Client: The target is a DUF1488 domain-containing protein from Rhodopseudomonas: MAFTSGSFQGYDEDRSVVLFSMINGDSEVPCAISADAMDFIDGAKRTAPAQREQQFMRLRASIESRAERKFARAELEGRPAGIILRSIDFR

The starting nanobody is: EVQLVESGGGTVQPGGSLRLSCEVSGTTVDTTILGWDRQAPGKQRELVATIFRGDLPAYADSVKGRFAISRDKDKNTVYLEMNNLKPEDTAVYYCDVHQSLVLFSDGSVSWGQGTQVTVSS

Predicted structure:
């Protein structure tokens, strides 16, 4: 069953990550992407915290595609377990 | 107050099978993310299996195809079926429940006391 978009859960400024989820059938998988990873995809060098949601929405397809591949490889981290994306995941 | 009680551990020979159980009280297994971690002596605790809301499972590569996680909503219990056990599966196994469905919510996790699994010839 393929993954679809879940919710945007917020930008955690202290950890510099966007928190979001993806949906697989009735299941919701927690995810995060680092601010640095989004800037890397976008070619940006400084994105203000207030712009992080709009940045995420603009890049969402690329972000979720990579998260799905990482899930398929069982590369789970965090508490609760989920998918964490960093710059290295987009090189 | 969330409490978790693991059971079903023991000693088996390589190739054997065990079923771990974790009875949960103080919250429901229906709407939470549940998991099993393990810790071998001298090693860091590692994820073994997780089951997301809606019963989507995920497994560490080392156990994929051999272990199966499930939950029973009526008994408020999570299970880990372990098959084709190997000596490297020897560890204390801990169940966990996460009330928050958001990453980095460490304060919302509850752990059991653990159950020992030993695989030796």
């Amino acid at each position: 069953m393929a993954f679809t978009s879940g919710s945007f859960q917020g930008y955690d400024e202290d950890r510099s990550v966007v928190l979001f989820s993806m949906i697989n059938g009735d299941s919701e998988v927690p995810c995060a992407i680092s601010a640095d990873a989004m800037d890397f995809i976008d070619g940006a060098k400084r994105t203000a915290p207030a712009q992080r949601e709009q940045q995420f929405m603009r890049l969402r397809a690329s972000i979720e595609s990579r998260a799905e591949r990482k899930f398929a490889r069982a590369e789970l981290e965090g508490r609760p377990a989920g998918i964490i994306l960093r710059s290295i995941d987009f090189r | 107050e969330v409490q978790l009680v693991e059971s079903g551990g023991g000693t088996v020979q390589p190739g054997g099978s065990l079923r771990l159980s974790c009875e949960v009280s103080g919250t429901t297994v229906d709407t939470t993310i549940l998991g099993w971690d393990r810790q071998a002596p001298g090693k860091q605790r590692e994820l073994v299996a997780t089951i997301f809301r809606g019963d989507l499972p995920a497994y560490a590569d080392s156990v994929k195809g051999r272990f199966a996680i499930s939950r029973d909503k009526d008994k408020n219990t999570v299970y880990l079926e372990m098959n084709n056990l190997k000596p490297e599966d020897t560890a204390v196994y801990y169940c966990d429940v996460h009330q928050s469905l958001v990453l980095f919510s460490d304060g919302s996790v509850s752990w059991g006391q653990g159950t020992q699994v030993t695989v030796s010839s």

Consultant: Every structure here is computed, so each effect on binding is a prediction rather than a measurement.

Client: Consider tyrosine in place of the binder's Arg53, numbering sequentially along each chain. This CDR2 residue's backbone hydrogen-bonds to target Ser27. Does the mutation raise, lower, or preserve predicted binding?

Consultant: It is predicted to lower it. The Ser27 bond survives and binder Leu101 reaches target Gln9 and Glu28, while binder Phe104 loses target Val17. Arginine may better suit the nearby acidic Glu28.

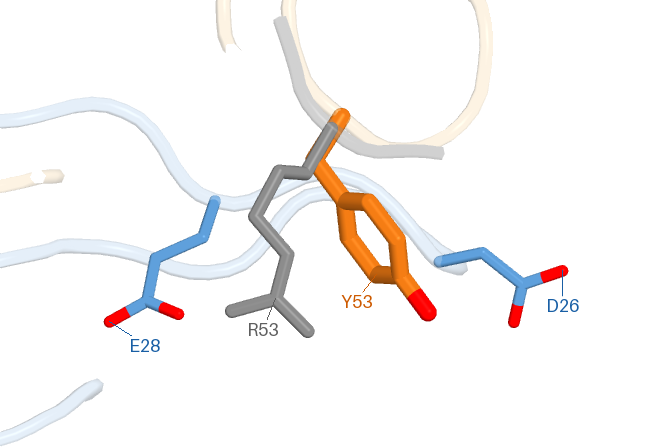
Tyrosine (orange) in place of Arg53 (gray), with target Asp26 and Glu28 (blue). Dashes in these pictures mark polar contacts in a single prediction; a bond that most other predictions lack is treated as absent in the text.

Client: In CDR3, His98 touches target Arg79 and Pro80, and Val102 touches target Leu19. Is a variant with serine in place of His98 and arginine in place of Val102 a poorer binder than the parent sequence?

Consultant: No, it is predicted to be better, and becomes the parent sequence. Ser98 keeps Pro80, while Arg102 lies against target Gln9 and hydrogen-bonds to its backbone. Target Arg79 loses a backbone bond with binder Phe104 but meets binder Leu47 and Val109. Either the extra room or the new bond could be responsible.

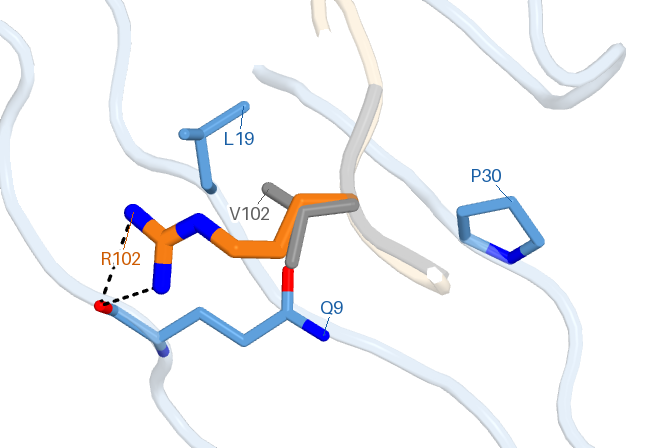
Arginine in place of Val102, with target Gln9, Leu19 and Pro30.

Client: Arg102 now holds target Gln9, while Ser105 in CDR3 only grazes target Arg79 and Pro80. Would glycine in place of Arg102 and tryptophan in place of Ser105 hurt binding?

Consultant: Yes, they're predicted to hurt badly. Neither new residue makes much contact, although binder Leu103 gains a backbone bond with Arg79. Losing Gln9, loosening the loop or adding bulk may be the cost.

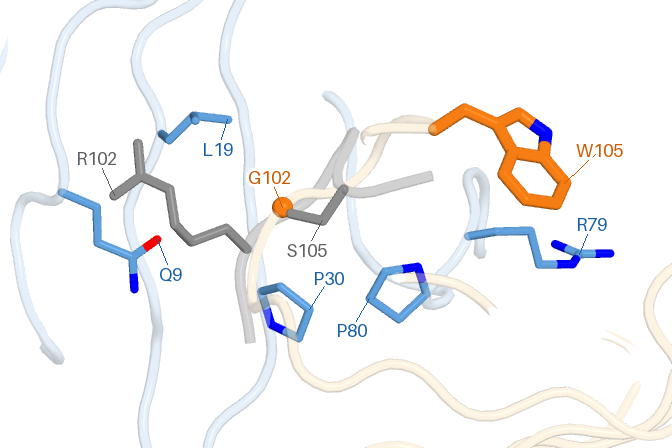
Glycine in place of Arg102 and tryptophan in place of Ser105, with target Gln9, Leu19, Pro30, Arg79 and Pro80.

Client: Ser98 rests against target Pro80. Should aspartate in its place be considered a gain-of-binding mutation?

Consultant: No, predicted binding falls sharply. Asp98 still touches Pro80, so the contacts don't explain it. Perhaps partly burying a charge is costly, even near the target's positive Arg79.

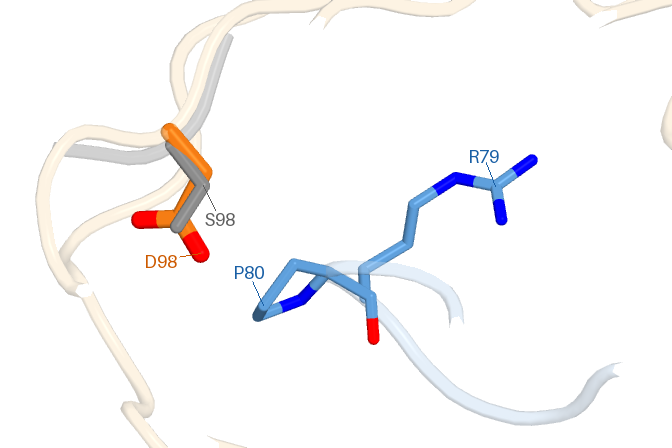
Aspartate in place of Ser98, with target Arg79 and Pro80.

Client: Leu56 in CDR2 touches target Met1, Phe3, Asn24, Ser27 and Phe71, and Leu103 in CDR3 touches target Pro30, Cys31, Ala32 and Gly82. Consider isoleucine in place of each. Does binding rise, fall or hold?

Consultant: It is predicted to fall steeply. No reliable bound arrangement emerges, leaving no contacts to interpret. Branching next to the backbone may fit poorly at either site.

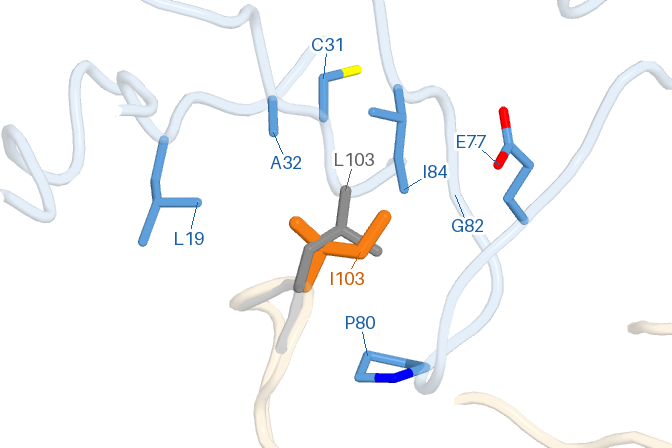
Isoleucine in place of Leu103, with target Cys31, Ala32 and Gly82 among its surroundings.

Client: Asp55 in CDR2 hardly reaches target Ser27. Is the variant with glycine in its place a poorer binder?

Consultant: No, it is a better one in the predictions, and becomes the parent sequence. The Gly55 backbone hydrogen-bonds to Ser27, possibly because glycine lets the loop turn more easily.

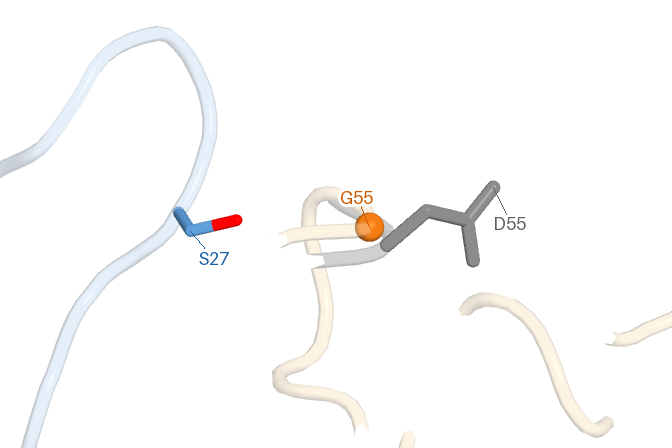
Glycine in place of Asp55, with target Ser27.

Client: Ile33 in CDR1 meets target Pro30 and Pro80, and Phe104 in CDR3 covers target Arg15, Val17, Leu19, Ala32 and Ile84. Would tryptophan in place of Ile33 and aspartate in place of Phe104 hurt?

Consultant: Yes, they're predicted to hurt. Trp33 keeps the prolines and hydrogen-bonds to the backbone of target Glu28. Asp104 makes a backbone bond with target Arg79 but leaves the largely hydrophobic patch, and binder Arg102 loses its bond to target Gln9. Those losses probably outweigh the gains.

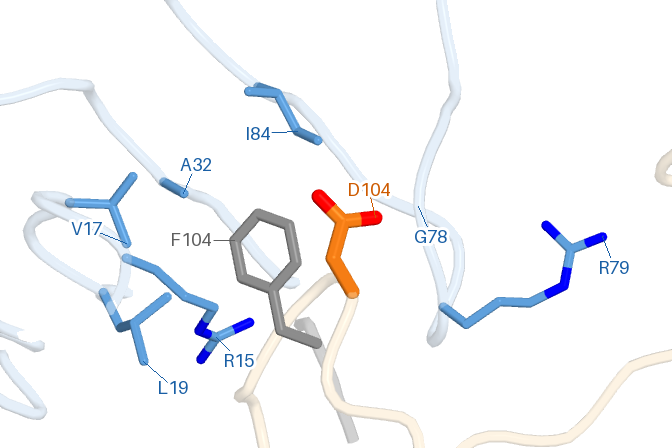
Aspartate in place of Phe104, with target Arg15, Val17, Leu19, Ala32, Arg79 and Ile84.

Client: The backbone of Gly54 in CDR2 bonds to target Ser27, and Leu103 sits against target Pro30, Cys31, Ala32 and Gly82. Should serine in place of Gly54 with phenylalanine in place of Leu103 count as a gain-of-binding variant?

Consultant: No, it loses heavily in the predictions, and its placement on the target is uncertain. The turn may need glycine, or the ring may be too large for the leucine's site.

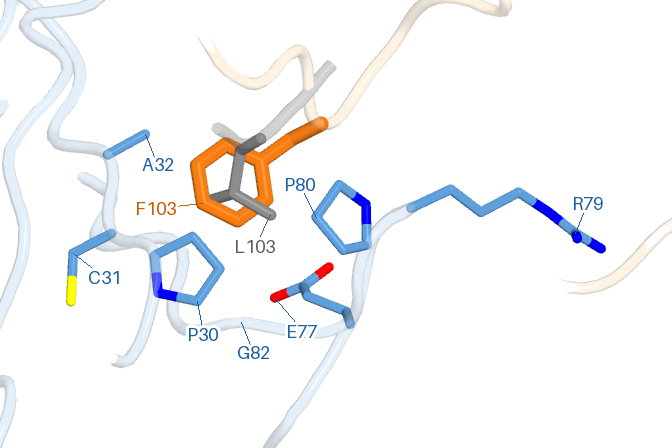
Phenylalanine in place of Leu103, with target residues including Pro30, Cys31, Ala32 and Gly82.

Client: Consider tyrosine in place of Phe52 and threonine in place of Ser105. Phe52 in CDR2 contacts target Val29, Pro30 and Phe71, while Ser105 skims target Arg79 and Pro80. Is binding raised, lowered or preserved?

Consultant: Roughly preserved, by prediction, so the parent sequence stays. Tyr52 keeps the ring contacts and hydrogen-bonds to the backbone of target Ala81, while Thr105 remains peripheral. The bond may only repay the cost of taking a hydroxyl out of water.

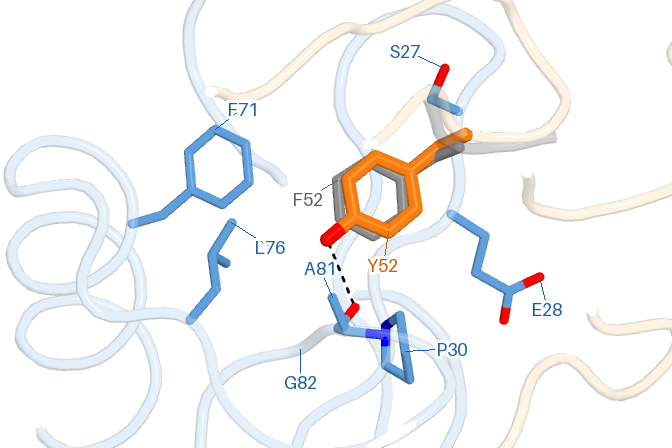
Tyrosine in place of Phe52, with target residues including Pro30, Phe71 and Ala81.

Client: Thr50 in CDR2 touches target Ala81, and Ser98 touches target Pro80. Is a variant with proline in place of Thr50 and lysine in place of Ser98 a poorer binder?

Consultant: Yes, it is predicted to be far poorer. Those contacts persist and Pro50 adds target Leu76, but target Arg79 loses binder Leu47 and sits near the like-charged binder Arg45. Repulsion, or a strand distorted by proline, could account for it.

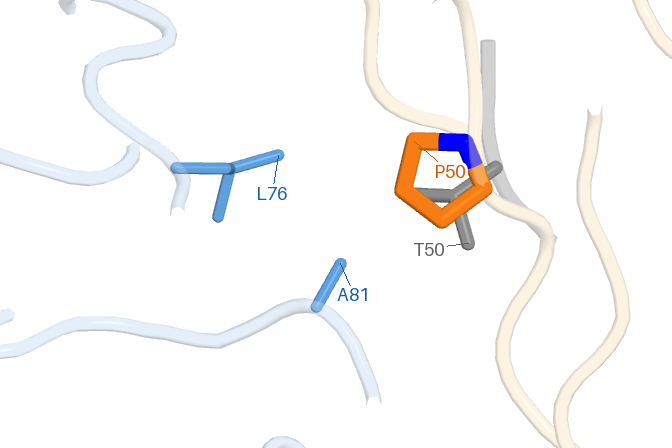
Proline in place of Thr50, with target Leu76 and Ala81.

Client: Leu56 lies against target Asn24, Ser27 and Phe71, while Ser105 makes little contact. Would glycine in place of Leu56 and arginine in place of Ser105 hurt how the binder sticks?

Consultant: Yes, a large loss is expected. Gly56 keeps only the backbone bond to Ser27, binder Gly54 and Gly55 lose theirs, and binder Ala58 leaves Phe71. Arg105 scarcely engages. That suggests, without isolating it, that leucine anchors the loop.

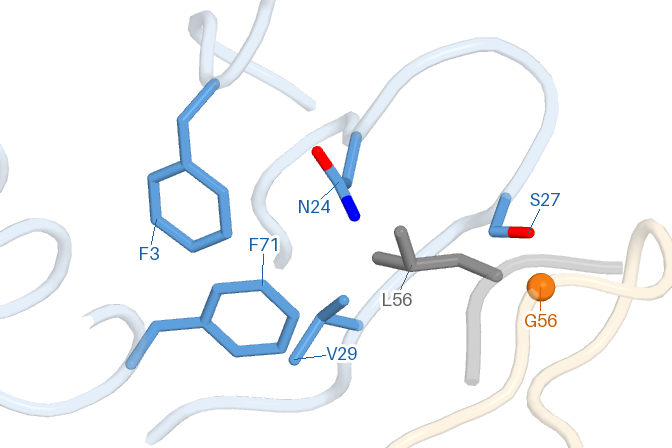
Glycine in place of Leu56, with target Phe3, Asn24, Ser27, Val29 and Phe71.

Client: In the parent sequence, Arg53 now forms a salt bridge with target Glu28, and Leu56 meets target Asn24, Ser27 and Phe71. Should histidine in place of Arg53 with phenylalanine in place of Leu56 be considered a gain?

Consultant: No, it loses predicted binding. His53 makes backbone bonds with Ser27 and Glu28, but the salt bridge goes. Phe56 reaches target Met1 and retains only its backbone bond with Ser27, while binder Ala58 leaves Phe71. Lost charge and added bulk are both plausible causes.

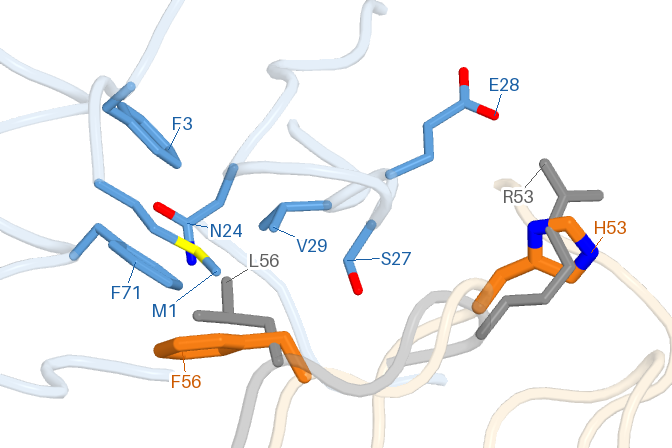
Histidine in place of Arg53 and phenylalanine in place of Leu56, with target Met1, Asn24, Ser27, Glu28 and Phe71.

Client: Consider tyrosine in place of Ser98, beside target Pro80, and serine in place of Phe104, on the patch around target Leu19 and Ile84. Does this raise, lower or preserve binding?

Consultant: It lowers predicted binding greatly. Tyr98 hydrogen-bonds to target Arg79, which parts from binder Leu47 and Val109, and Ser104 abandons the patch. Crowding and lost hydrophobic contact may both contribute.

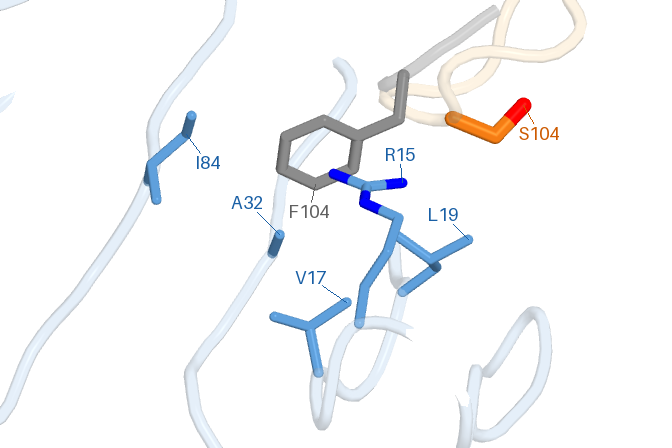
Serine in place of Phe104, with target Arg15, Val17, Leu19, Ala32 and Ile84.

Client: Phe52 touches target Val29, Pro30 and Phe71, while Asp96 in CDR3 only brushes target Arg79. Is the variant with tyrosine in place of each a poorer binder?

Consultant: No, it is predicted to bind better, and becomes the parent sequence. Tyr52 again bonds to target Ala81, which binder Thr50 no longer touches, and Tyr96 rests against Arg79. Aromatic rings pair well with arginine, and the earlier Tyr52 variant was neutral, so Tyr96 seems the likelier contributor, though no variant isolates it.

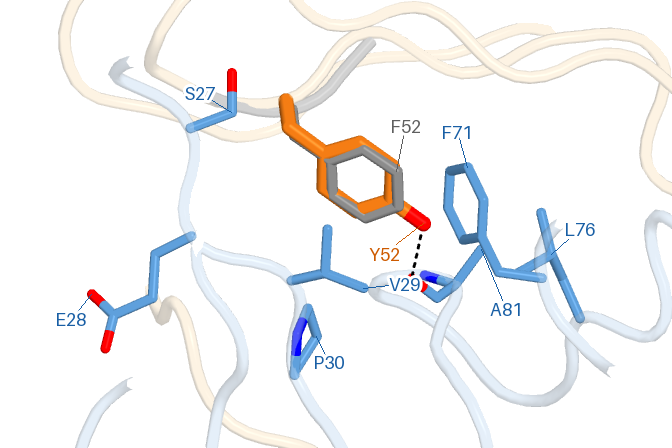
Tyrosine in place of Phe52, with target residues including Val29, Pro30, Phe71 and Ala81.

Client: Phe104 now covers target Arg15, Leu19, Ala32 and Ile84. Would leucine in its place hurt?

Consultant: No, the predictions show no real effect, and the parent sequence keeps phenylalanine. Leu104 touches only Arg15, but binder Asp106 forms a salt bridge with that arginine and binder Thr50 regains target Ala81, which may compensate.

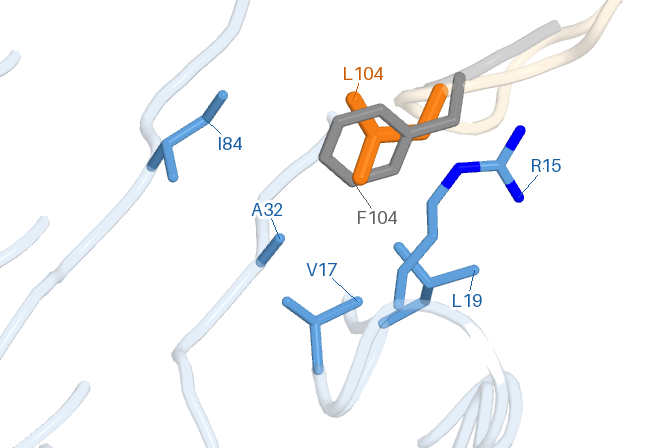
Leucine in place of Phe104, with target Arg15, Val17, Leu19, Ala32 and Ile84.

Client: Gly54 bonds through its backbone to target Ser27. Should arginine in its place be considered a gain-of-binding mutation?

Consultant: No, the predicted loss is large. Arg54 touches target Asp26, but the Ser27 bond disappears. As with serine here, a side chain may disturb a turn suited to glycine.

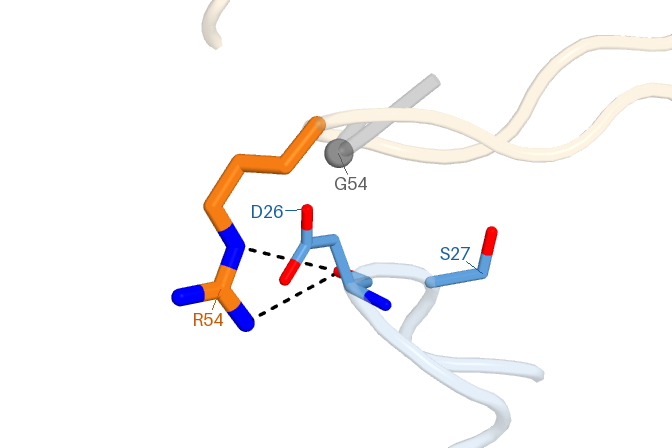
Arginine in place of Gly54, with target Asp26 and Ser27.

Client: Which design comes out best overall?

Consultant: The one carrying Tyr52, Gly55, Tyr96, Ser98 and Arg102: EVQLVESGGGTVQPGGSLRLSCEVSGTTVDTTILGWDRQAPGKQRELVATIYRGGLPAYADSVKGRFAISRDKDKNTVYLEMNNLKPEDTAVYYCYVSQSLRLFSDGSVSWGQGTQVTVSS

It is predicted to bind far better than the starting nanobody, with a confidently modelled interface.

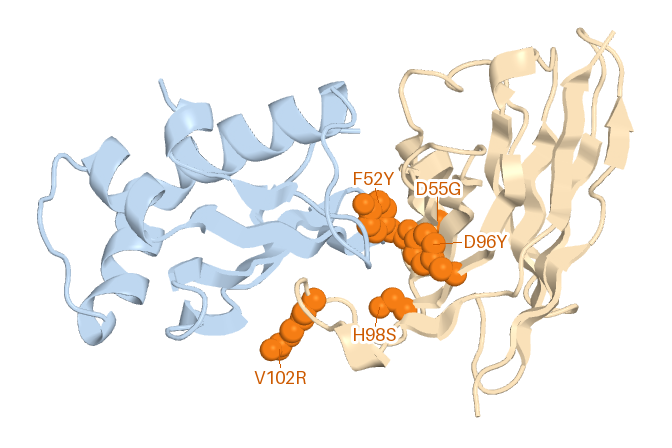
The final complex, with the target pale blue, the binder pale orange and the changed side chains as orange spheres.

Client: So what does this target want from a binder?

Consultant: The predictions favor surrounding target Arg79 with a salt bridge from framework Asp37 and with packing from binder Leu47, Tyr96, Val109 and Trp111, while position 98 stays small and neutral. In CDR2, they favor an aromatic ring at 52 and leucine at 56 against target Phe71, glycines at 54 and 55 for backbone bonds to target Ser27, and arginine kept at 53. In CDR3, they favor Arg102 reaching target Gln9, Leu103 against target Pro30 through Ala32, and phenylalanine or leucine at 104.

They disfavor side chains at binder position 54, charge or bulk at 98, polar residues at 104, and replacing Leu56 or Leu103, although much of that evidence comes from paired mutations. New hydrogen bonds do not appear to make up for lost hydrophobic packing.